# Mutating a minibinder against a Rhynchospora BTB domain-containing protein

Target sequence: MLAARSPVFEAELYGSIEEAKSSSIKIKDMKAEVFKALLHFIYTDNFEDCELKGGLSVELVQDLFVAADRYALEKLKLLCQQRLFVTLSVDTVLTTLILAEQHSSAWLKEKCLQFASELKIFTRLALTEEYGQMMQSFPSLFVELRQKVTDLLDSLTNVAKKQKIG

Starting binder: DEEESEEEEEEEEEKMEKILRIIKEIVSIIFKYNALRLLLRNGGADPEFIKKEMKKYKEEVEKRMEILEKLLQ

Folding the sequences together gives this model.
């Protein structure tokens, strides 16, 4: 089955990419490793084999998430956003948040906002140049994150008041 | 024995209130820092003064983070 699909499917996929050139663009700019992972998923319907071969970098999964959205590969998009969530860190969360907004993943966006609003994380993020750039380029994300931090502080204040009274 | 337990709860509440106050101060200073960053990028008057104030706020956050870390261990 895989072998019967491989040469014809690759030619049709490549032809479709070339025909899409007139409307937009960046198929030639896709990194080879992203393209291979995309083809592997299309043929096998399986994401785990890529993980077993030395792991996927967060950057590769981010690129794959974007590609999955572009080519309407909904199952791959879901797998990528789950992987991006479990590997969130202070170094990845702002880029991942922006991608979630740009590619209409409400679930991943909420997970990023929750992670970034944790006070230890927020204090490390909010003084960086990257945060400043997000403030200007994505003001709605800035407002949402600020609101989550404010709501968290209000919640902690209410808990402290209840414990004081007993 | 019950009186000692109540004193330990009061000490923990006072420690939690101090932690919360410091966190609120850190967040407030960060908001001021970023308001100054926006003013600087929009061509506010006297960019050297604004940069100096931003540096002071960053140092104030760092000092409070150190205190917070000691309280949280």
């Amino acid at each position: 089955m895989l072998a019967a699909r491989s040469p014809v499917f690759e030619a049709e996929l490549y032809g479709s990419i070339e025909e899409a050139k007139s409307s937009s663009i960046k198929i030639k700019d896709m990194k080879a490793e992203v393209f291979k992972a995309l083809l592997h998923f299309i043929y096998t319907d399986n994401f785990e084999d890529c993980e077993l071969k030395g792991g996927l970098s967060v950057e590769l999964v981010q690129d794959l998430f974007v590609a999955a959205d572009r080519y309407a590969l909904e199952k791959l998009k879901l797998l990528c956003q789950q992987r991006l969530f479990v590997t969130l860190s202070v170094d990845t969360v702002l880029t991942t948040l922006i991608l979630a907004e740009q590619h209409s993943s409400a679930w991943l966006k909420e997970k990023c906002l929750q992670f970034a609003s944790e006070l230890k994380i927020f204090t490390r993020l909010a003084l960086t140049e990257e945060y400043g750039q997000m403030m200007q380029s994505f003001p709605s994300l800035f407002v949402e994150l600020r609101q989550k931090v404010t709501d968290l502080l209000d919640s902690l204040t209410n808990v402290a008041k209840k414990q004081k009274i007993g | 024995d019950e009186e000692e337990s109540e004193e330990e709860e009061e000490e923990e509440e006072e420690k939690m209130e101090k932690i919360l106050r410091i966190i609120k101060e850190i967040v407030s200073i960060i908001f001021k820092y970023n308001a100054l960053r926006l003013l600087l990028r929009n061509g506010g008057a006297d960019p050297e003064f604004i940069k100096k104030e931003m540096k002071k706020y960053k140092e104030e956050v760092e000092k409070r983070m150190e205190i917070l870390e000691k309280l949280l261990q």

All structures here come from modelling, and every effect on binding is predicted from those models rather than measured.

## Step 1: Y33Q/N34F/R41H

Binder Y33 rests on target L127. N34 hydrogen-bonds to the target's A126 backbone and touches Y131 and M135, while R41 hydrogen-bonds to Q136. Relative to the starting design, would Y33Q/N34F/R41H be expected to raise or lower binding?

Lower it, most likely by a lot, so the start remains the parent. The variant has no reliable modelled placement, so its contacts are unknown. Losing an aromatic ring at 33 and a hydrogen-bonding amide at 34 could both matter.

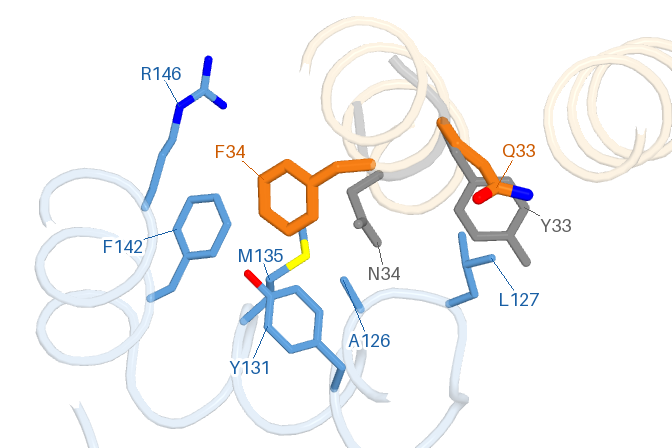
N34F and Y33Q, laid onto the parent's pose near target A126, L127, Y131 and M135, with old side chains gray, new ones orange and target residues blue. Only one of the repeated predictions is pictured each time, with dashes for its possible hydrogen bonds; the text follows the consensus of the predictions, so the two can differ.

## Step 2: E13T/I23Q/F31L

Binder E13 grazes target Q163 and K164, I23 lies against L119, and F31 meets F122 and R146. If my budget covers only variants that improve binding, does E13T/I23Q/F31L qualify?

It doesn't; predicted binding is about flat, and the parent stays. T13 touches target K164, Q23 reaches both L119 and L153, and L31 keeps R146 but loses F122. Small gains may offset that loss, or these positions may simply be tolerant.

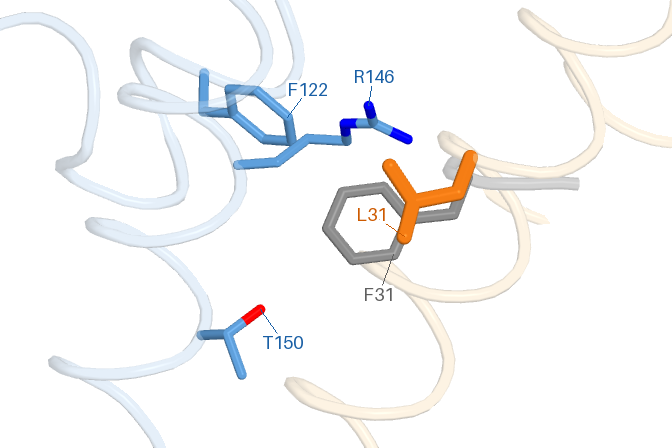
F31L beside target F122, R146 and T150.

## Step 3: I30V/L38D/R41K

Binder I30 sits against target F122 and T123, L38 against M135, and R41 bonds to Q136. Is the interaction likely to be reinforced by I30V/L38D/R41K?

No, likely undermined, and the variant is dropped. V30 loses target T123, while D38 and K41 only skim the surface. Binder N34 also loses its bond to A126. Thinner packing and a charge in place of a nonpolar contact probably outweigh the new contacts that binder M65 and E69 make with target K120, including a salt bridge from E69.

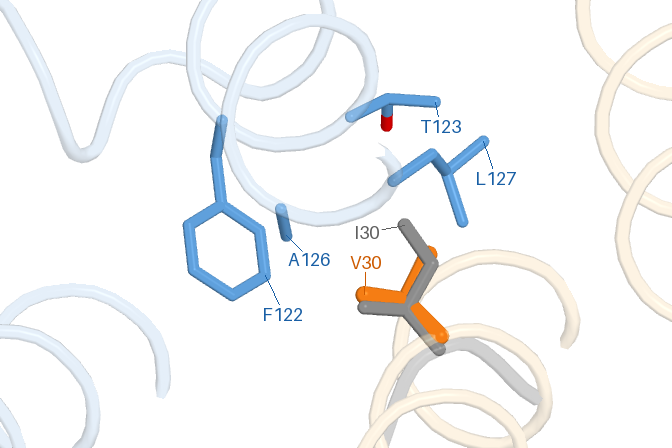
I30V near target F122, T123, A126 and L127.

## Step 4: E17D/L20M/K24H

Binder E17 brushes target K164, L20 covers L156 and T157, and K24 hydrogen-bonds to T157. Could you help me understand how E17D/L20M/K24H affects recognition of the target?

Predicted recognition looks essentially the same, so the parent is kept. D17 forms a salt bridge with target K164, M20 extends to A160, and H24 keeps the T157 bond while leaning on L153. These additions bring no clear benefit, perhaps partly because exposed salt bridges compete with water.

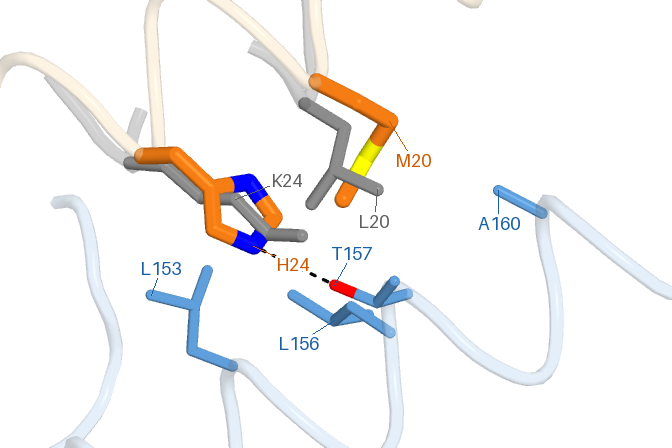
L20M and K24H alongside target L153, L156, T157 and A160.

## Step 5: E13D/F31L/Y33D

Binder E13 lies at the fringe of target Q163 and K164, F31 contacts F122 and R146, and Y33 covers L127. Is E13D/F31L/Y33D worth pursuing for binding?

No, it is predicted to bind much worse and is discarded. Modelling cannot settle on a bound arrangement. Since step 2 tolerated F31L and a different change at 13, suspicion falls on Y33D, which puts a short, charged side chain beside a target leucine.

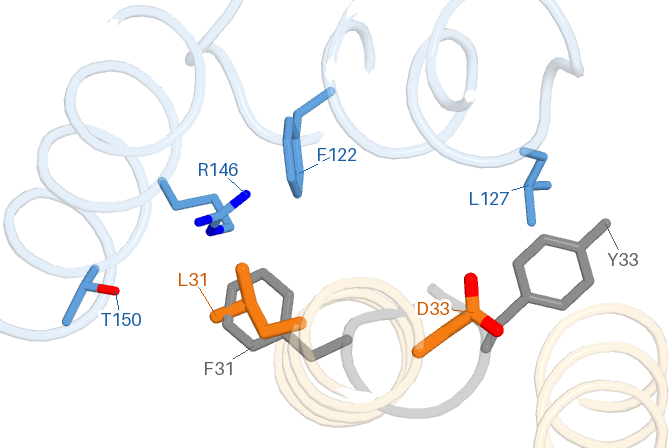
F31L and Y33D with target F122, L127, R146 and T150.

## Step 6: V61M

V61, on the binder's second helix, touches target L127. Should we expect V61M to raise or lower binding relative to the parent?

Lower it, most likely, so valine stays. M61 still touches L127, and the contacts don't explain the decline. A compact side chain may fit this spot better than a long, flexible one.

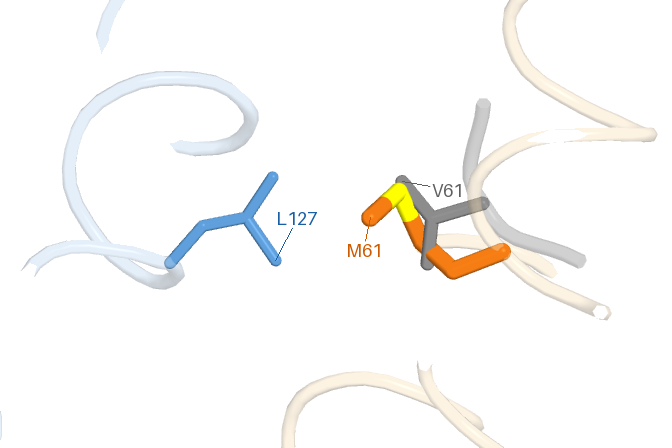
V61M next to target L127.

## Step 7: R37L

Binder R37 hydrogen-bonds to the backbone of target loop residues L127 and T128 and lies over G132. With a budget only for improved binders, does R37L qualify?

It qualifies; predicted binding goes up, and this becomes the parent. L37 gives up those bonds but settles on target G132 and M135. Binder Y33 now bonds to the L127 backbone, and R41 gains contact with G132 and Q133. Removing the long, charged arginine may let its neighbours fit more closely.

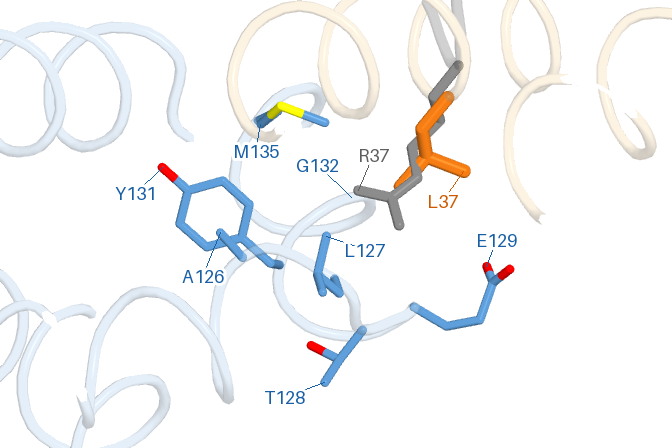
R37L beside target L127, T128, G132 and M135.

## Step 8: N34H

Binder N34 bonds to the backbone of target A126 and nestles against Y131 and M135. Is N34H likely to reinforce the interaction?

No, it likely leaves it as is, and asparagine is retained. H34 preserves the bond and adds packing against target A126 and F142, but binder R41 loses G132 and V61 loses T123. The position seems able to take a ring that still donates the hydrogen bond.

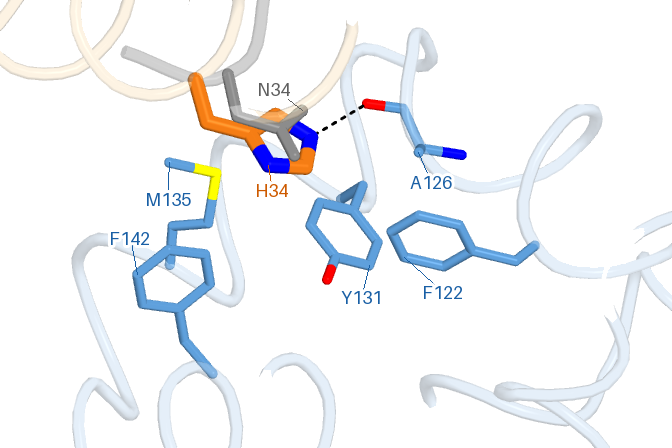
N34H among target A126, Y131, M135 and F142.

## Step 9: L20V/K24H/R41M

Binder L20 touches target L156, and K24 bonds to T157. R41 now lies along G132, Q133 and Q136, with a salt bridge to E129 and a hydrogen bond to Q136. What does L20V/K24H/R41M do to recognition?

Recognition is predicted to improve, making this the new parent. V20 makes only light contact, H24 keeps the T157 bond and adds L153, and M41 rests on G132 and Q136 without arginine's polar bonds. Binder I23 also reaches target L156. An uncharged side chain at 41 may be easier to shield from water, though no mutation can be credited alone.

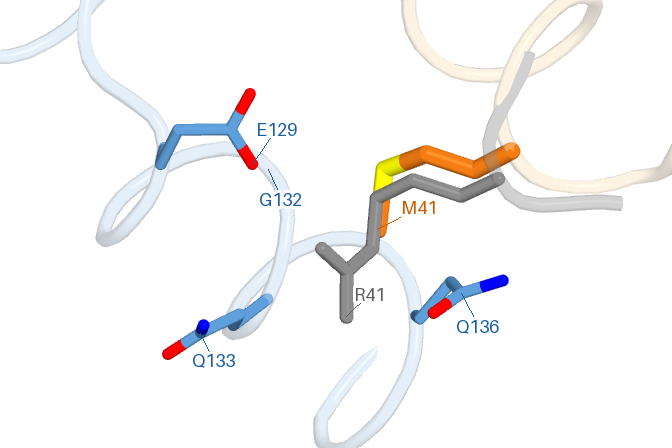
R41M near target E129, G132, Q133 and Q136.

## Step 10: E17P/Y33M/M65I

Binder E17 forms a salt bridge with target K164, Y33 rests on L127, and M65 spans L119, K120 and T123. Is there a binding case for pursuing E17P/Y33M/M65I?

No, predicted binding is far weaker, and the parent stands. P17 and M33 make no lasting contact, and I65 only skims target T123 and L127. Proline may distort the binder's first helix, while the other replacements appear to lack the reach of the originals.

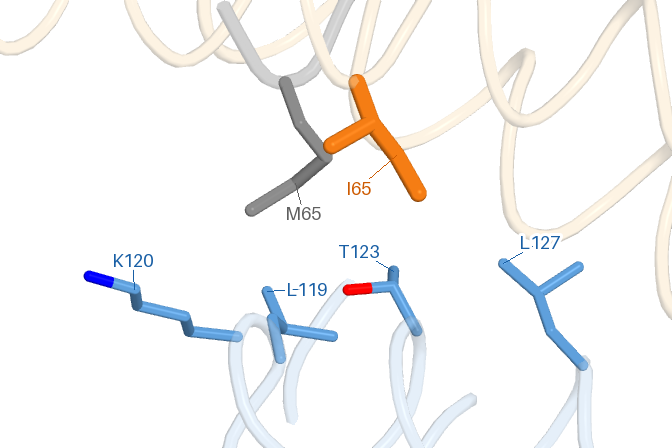
M65I with target L119, K120, T123 and L127.

## Step 11: V20Y/N34P/M41Y

Binder V20 grazes target L156, T157 and A160. N34 bonds to the A126 backbone, and M41 lies on G132 and Q136. Would V20Y/N34P/M41Y be expected to raise or lower binding?

Lower it, most likely sharply, so none of these is kept. No dependable complex emerges. Proline cannot donate the bond that asparagine and histidine both make, and it disrupts helices. The bulky tyrosines may add crowding.

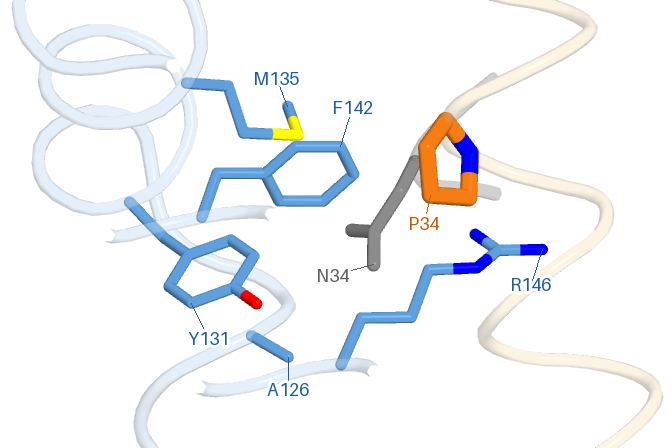
N34P, laid onto the parent's pose near target A126, Y131, M135 and F142.

## Step 12: E13Q/I23S/L38W

Binder E13 brushes target Q163, I23 contacts L119 and L156, and L38 touches M135. If I can fund only gains in binding, does E13Q/I23S/L38W make the cut?

It does; predicted binding rises, and the variant takes over as parent. Q13 hydrogen-bonds to the backbone of target A160 and K164 and lies against Q163 and K164. S23 and W38 touch only lightly, while binder V20 gains T157 and M41 gains Q133. Glutamine can donate bonds to backbone carbonyls as glutamate cannot, a plausible source of the gain, although it is not tested alone.

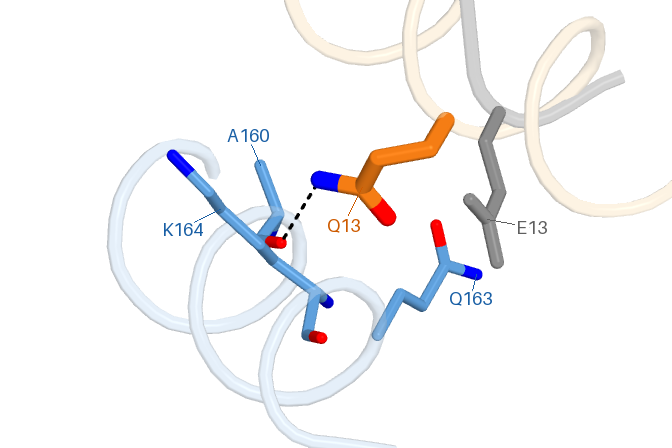
E13Q beside target A160, Q163 and K164.

## Step 13: E69N

Binder E69, near the end of the second helix, just reaches target K120. Is E69N likely to strengthen the interaction?

No, it is likely left as is, and the parent is unchanged. N69 has no persistent contact with the target, suggesting that the glutamate's charge contributes little here.

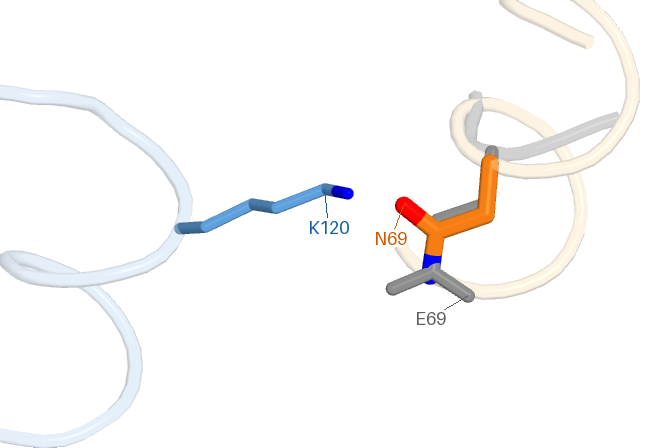
E69N near target K120.

## Step 14: E4L/E48D/K58R

Binder E4 and E48 make no lasting contact with the target, and K58 grazes its L127. I wonder how E4L/E48D/K58R affects recognition?

It looks essentially the same in the prediction, so the mutations are not adopted. L4 and D48 stay off the interface. R58 lies against target L127 and bonds to its backbone, apparently to little effect.

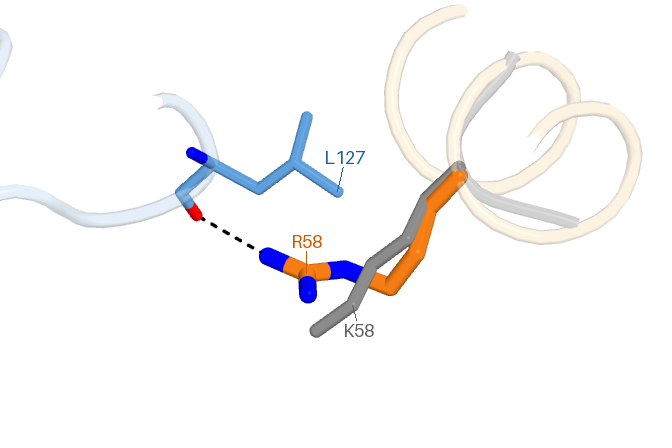
K58R next to target L127.

## Step 15: K58R

Binder K58 has only that glancing contact with target L127. Is K58R worth pursuing by itself?

Not for binding, which is predicted to be about unchanged, so lysine stays. R58 again touches L127 and bonds to its backbone, while binder V61 loses contact with that leucine. Step 14 is just as flat, so this new bond probably adds little.

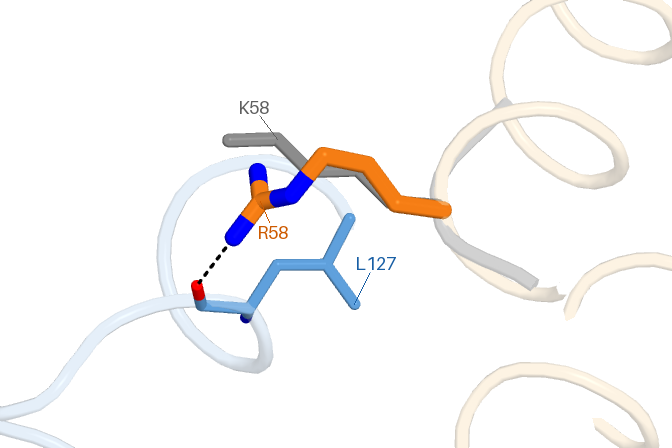
K58R on its own, beside target L127.

## Step 16: S23I/H24I/V27L

Binder S23 lightly touches target L119, L153 and L156. H24 rests on L153 and bonds to T157, and V27 sits against V149 and L153. Compared with the parent, should S23I/H24I/V27L raise or lower binding?

Lower it, most likely, and it is set aside. I23 contacts target L119 and L153, and L27 spreads to L119 and F122. However, I24 cannot bond to T157, and binder I26 loses L119. The missing bond or crowding from the larger side chains could be responsible.

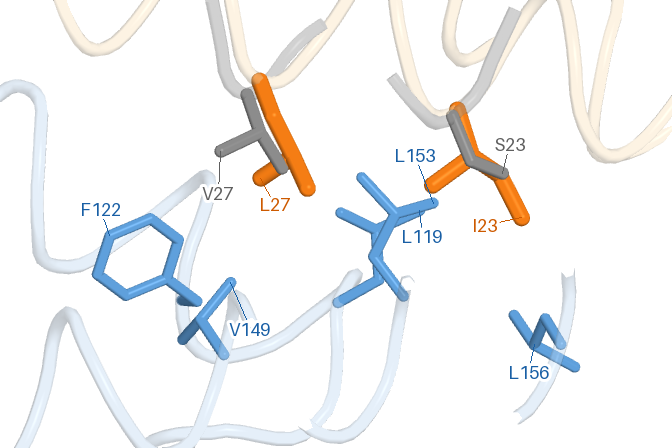
V27L and S23I among target L119, F122, V149, L153 and L156.

## Step 17: S23D/V27L/F31L

Binder S23 skims target L119, L153 and L156, V27 meets V149 and L153, and F31 touches F122 and R146. Does S23D/V27L/F31L earn a place in a budget reserved for better binders?

It doesn't; predicted binding falls steeply, and the parent holds. D23 presses against target L119 and L153, L27 adds F122 and T150, and L31 loses F122. Binder Q13 also loses its bond to K164. Neutral polar residues have been tolerated at 23, so a charge among leucines is a likely culprit, possibly compounded by V27L.

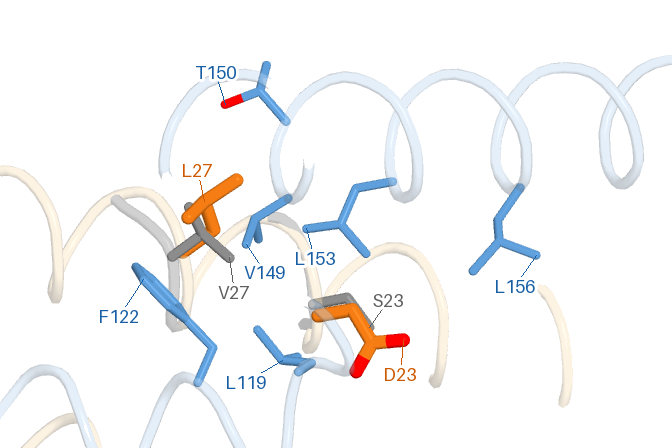
V27L and S23D near target L119, F122, V149, T150 and L153.

## Step 18: L72E

Binder L72, almost at the chain's end, has no regular contact with the target. Is the interaction likely to be reinforced by L72E?

No, it probably stays as it is, and leucine remains. E72 only brushes target K120. As in step 13, an acidic residue near this lysine seems to matter little.

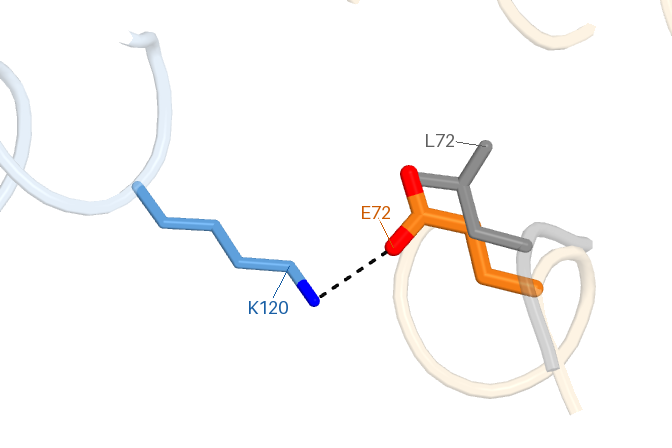
L72E near target K120.

## Step 19: L37S/K55Q/E69N

Binder L37 lies on target G132 and M135, K55 makes no sustained contact, and E69 grazes K120. How does L37S/K55Q/E69N affect recognition?

Predicted recognition is much the same, and the parent is kept. S37 only skims target G132 and M135, while binder W38 settles onto M135. Q55 stays clear of the target, and N69 brushes K120. Tolerance of serine suggests that step 7 owes more to removing arginine than to leucine's own packing.

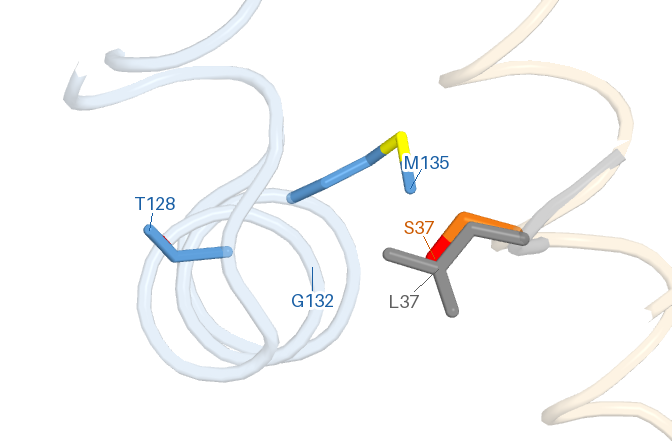
L37S beside target T128, G132 and M135.

## What does this target want from a binder?

The best design comes from step 12 and carries E13Q/L20V/I23S/K24H/R37L/L38W/R41M. It has a confidently modelled interface and is predicted to bind far better than the start.

Final binder: DEEESEEEEEEEQEKMEKIVRISHEIVSIIFKYNALLWLLMNGGADPEFIKKEMKKYKEEVEKRMEILEKLLQ

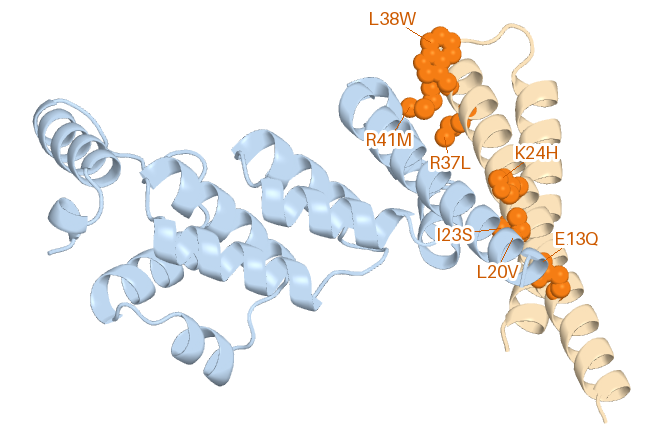
The whole final complex, with the target pale blue, the binder pale orange and side chains that differ from the start as orange spheres.

The predictions favor a long first helix with a nonpolar centre. Binder I26, V27, I30 and F31 together cover target L119, F122, T123, R146, V149 and L153, while M16 and V20 continue along L156, T157 and A160. From the second helix, V61 meets target L127 and M65 meets K120 and T123. Size seems to matter: V61M alone lowers predicted binding, and both variants containing V27L decline.

Around that centre, the predictions favor hydrogen-bond donors: glutamine at binder 13 for the target's A160 and K164 backbone, histidine or lysine at 24 for T157, and asparagine or histidine at 34 for the A126 backbone. Binder N42 adds a bond to target Q136. Y33 both covers target L127 and bonds to its backbone, and every variant replacing it fares much worse, though always alongside other mutations.

Facing target G132, M135 and Q136, uncharged residues are favored over the original arginines: leucine or possibly serine at binder 37, and methionine at 41. Only R37L is shown to improve predicted binding by itself.

The predictions argue against proline within the first helix and aspartate facing nonpolar target residues at binder 23, 33 or 38, although that evidence comes from combined mutations. Peripheral changes at 58, 69 and 72 offer little, even when they add a contact.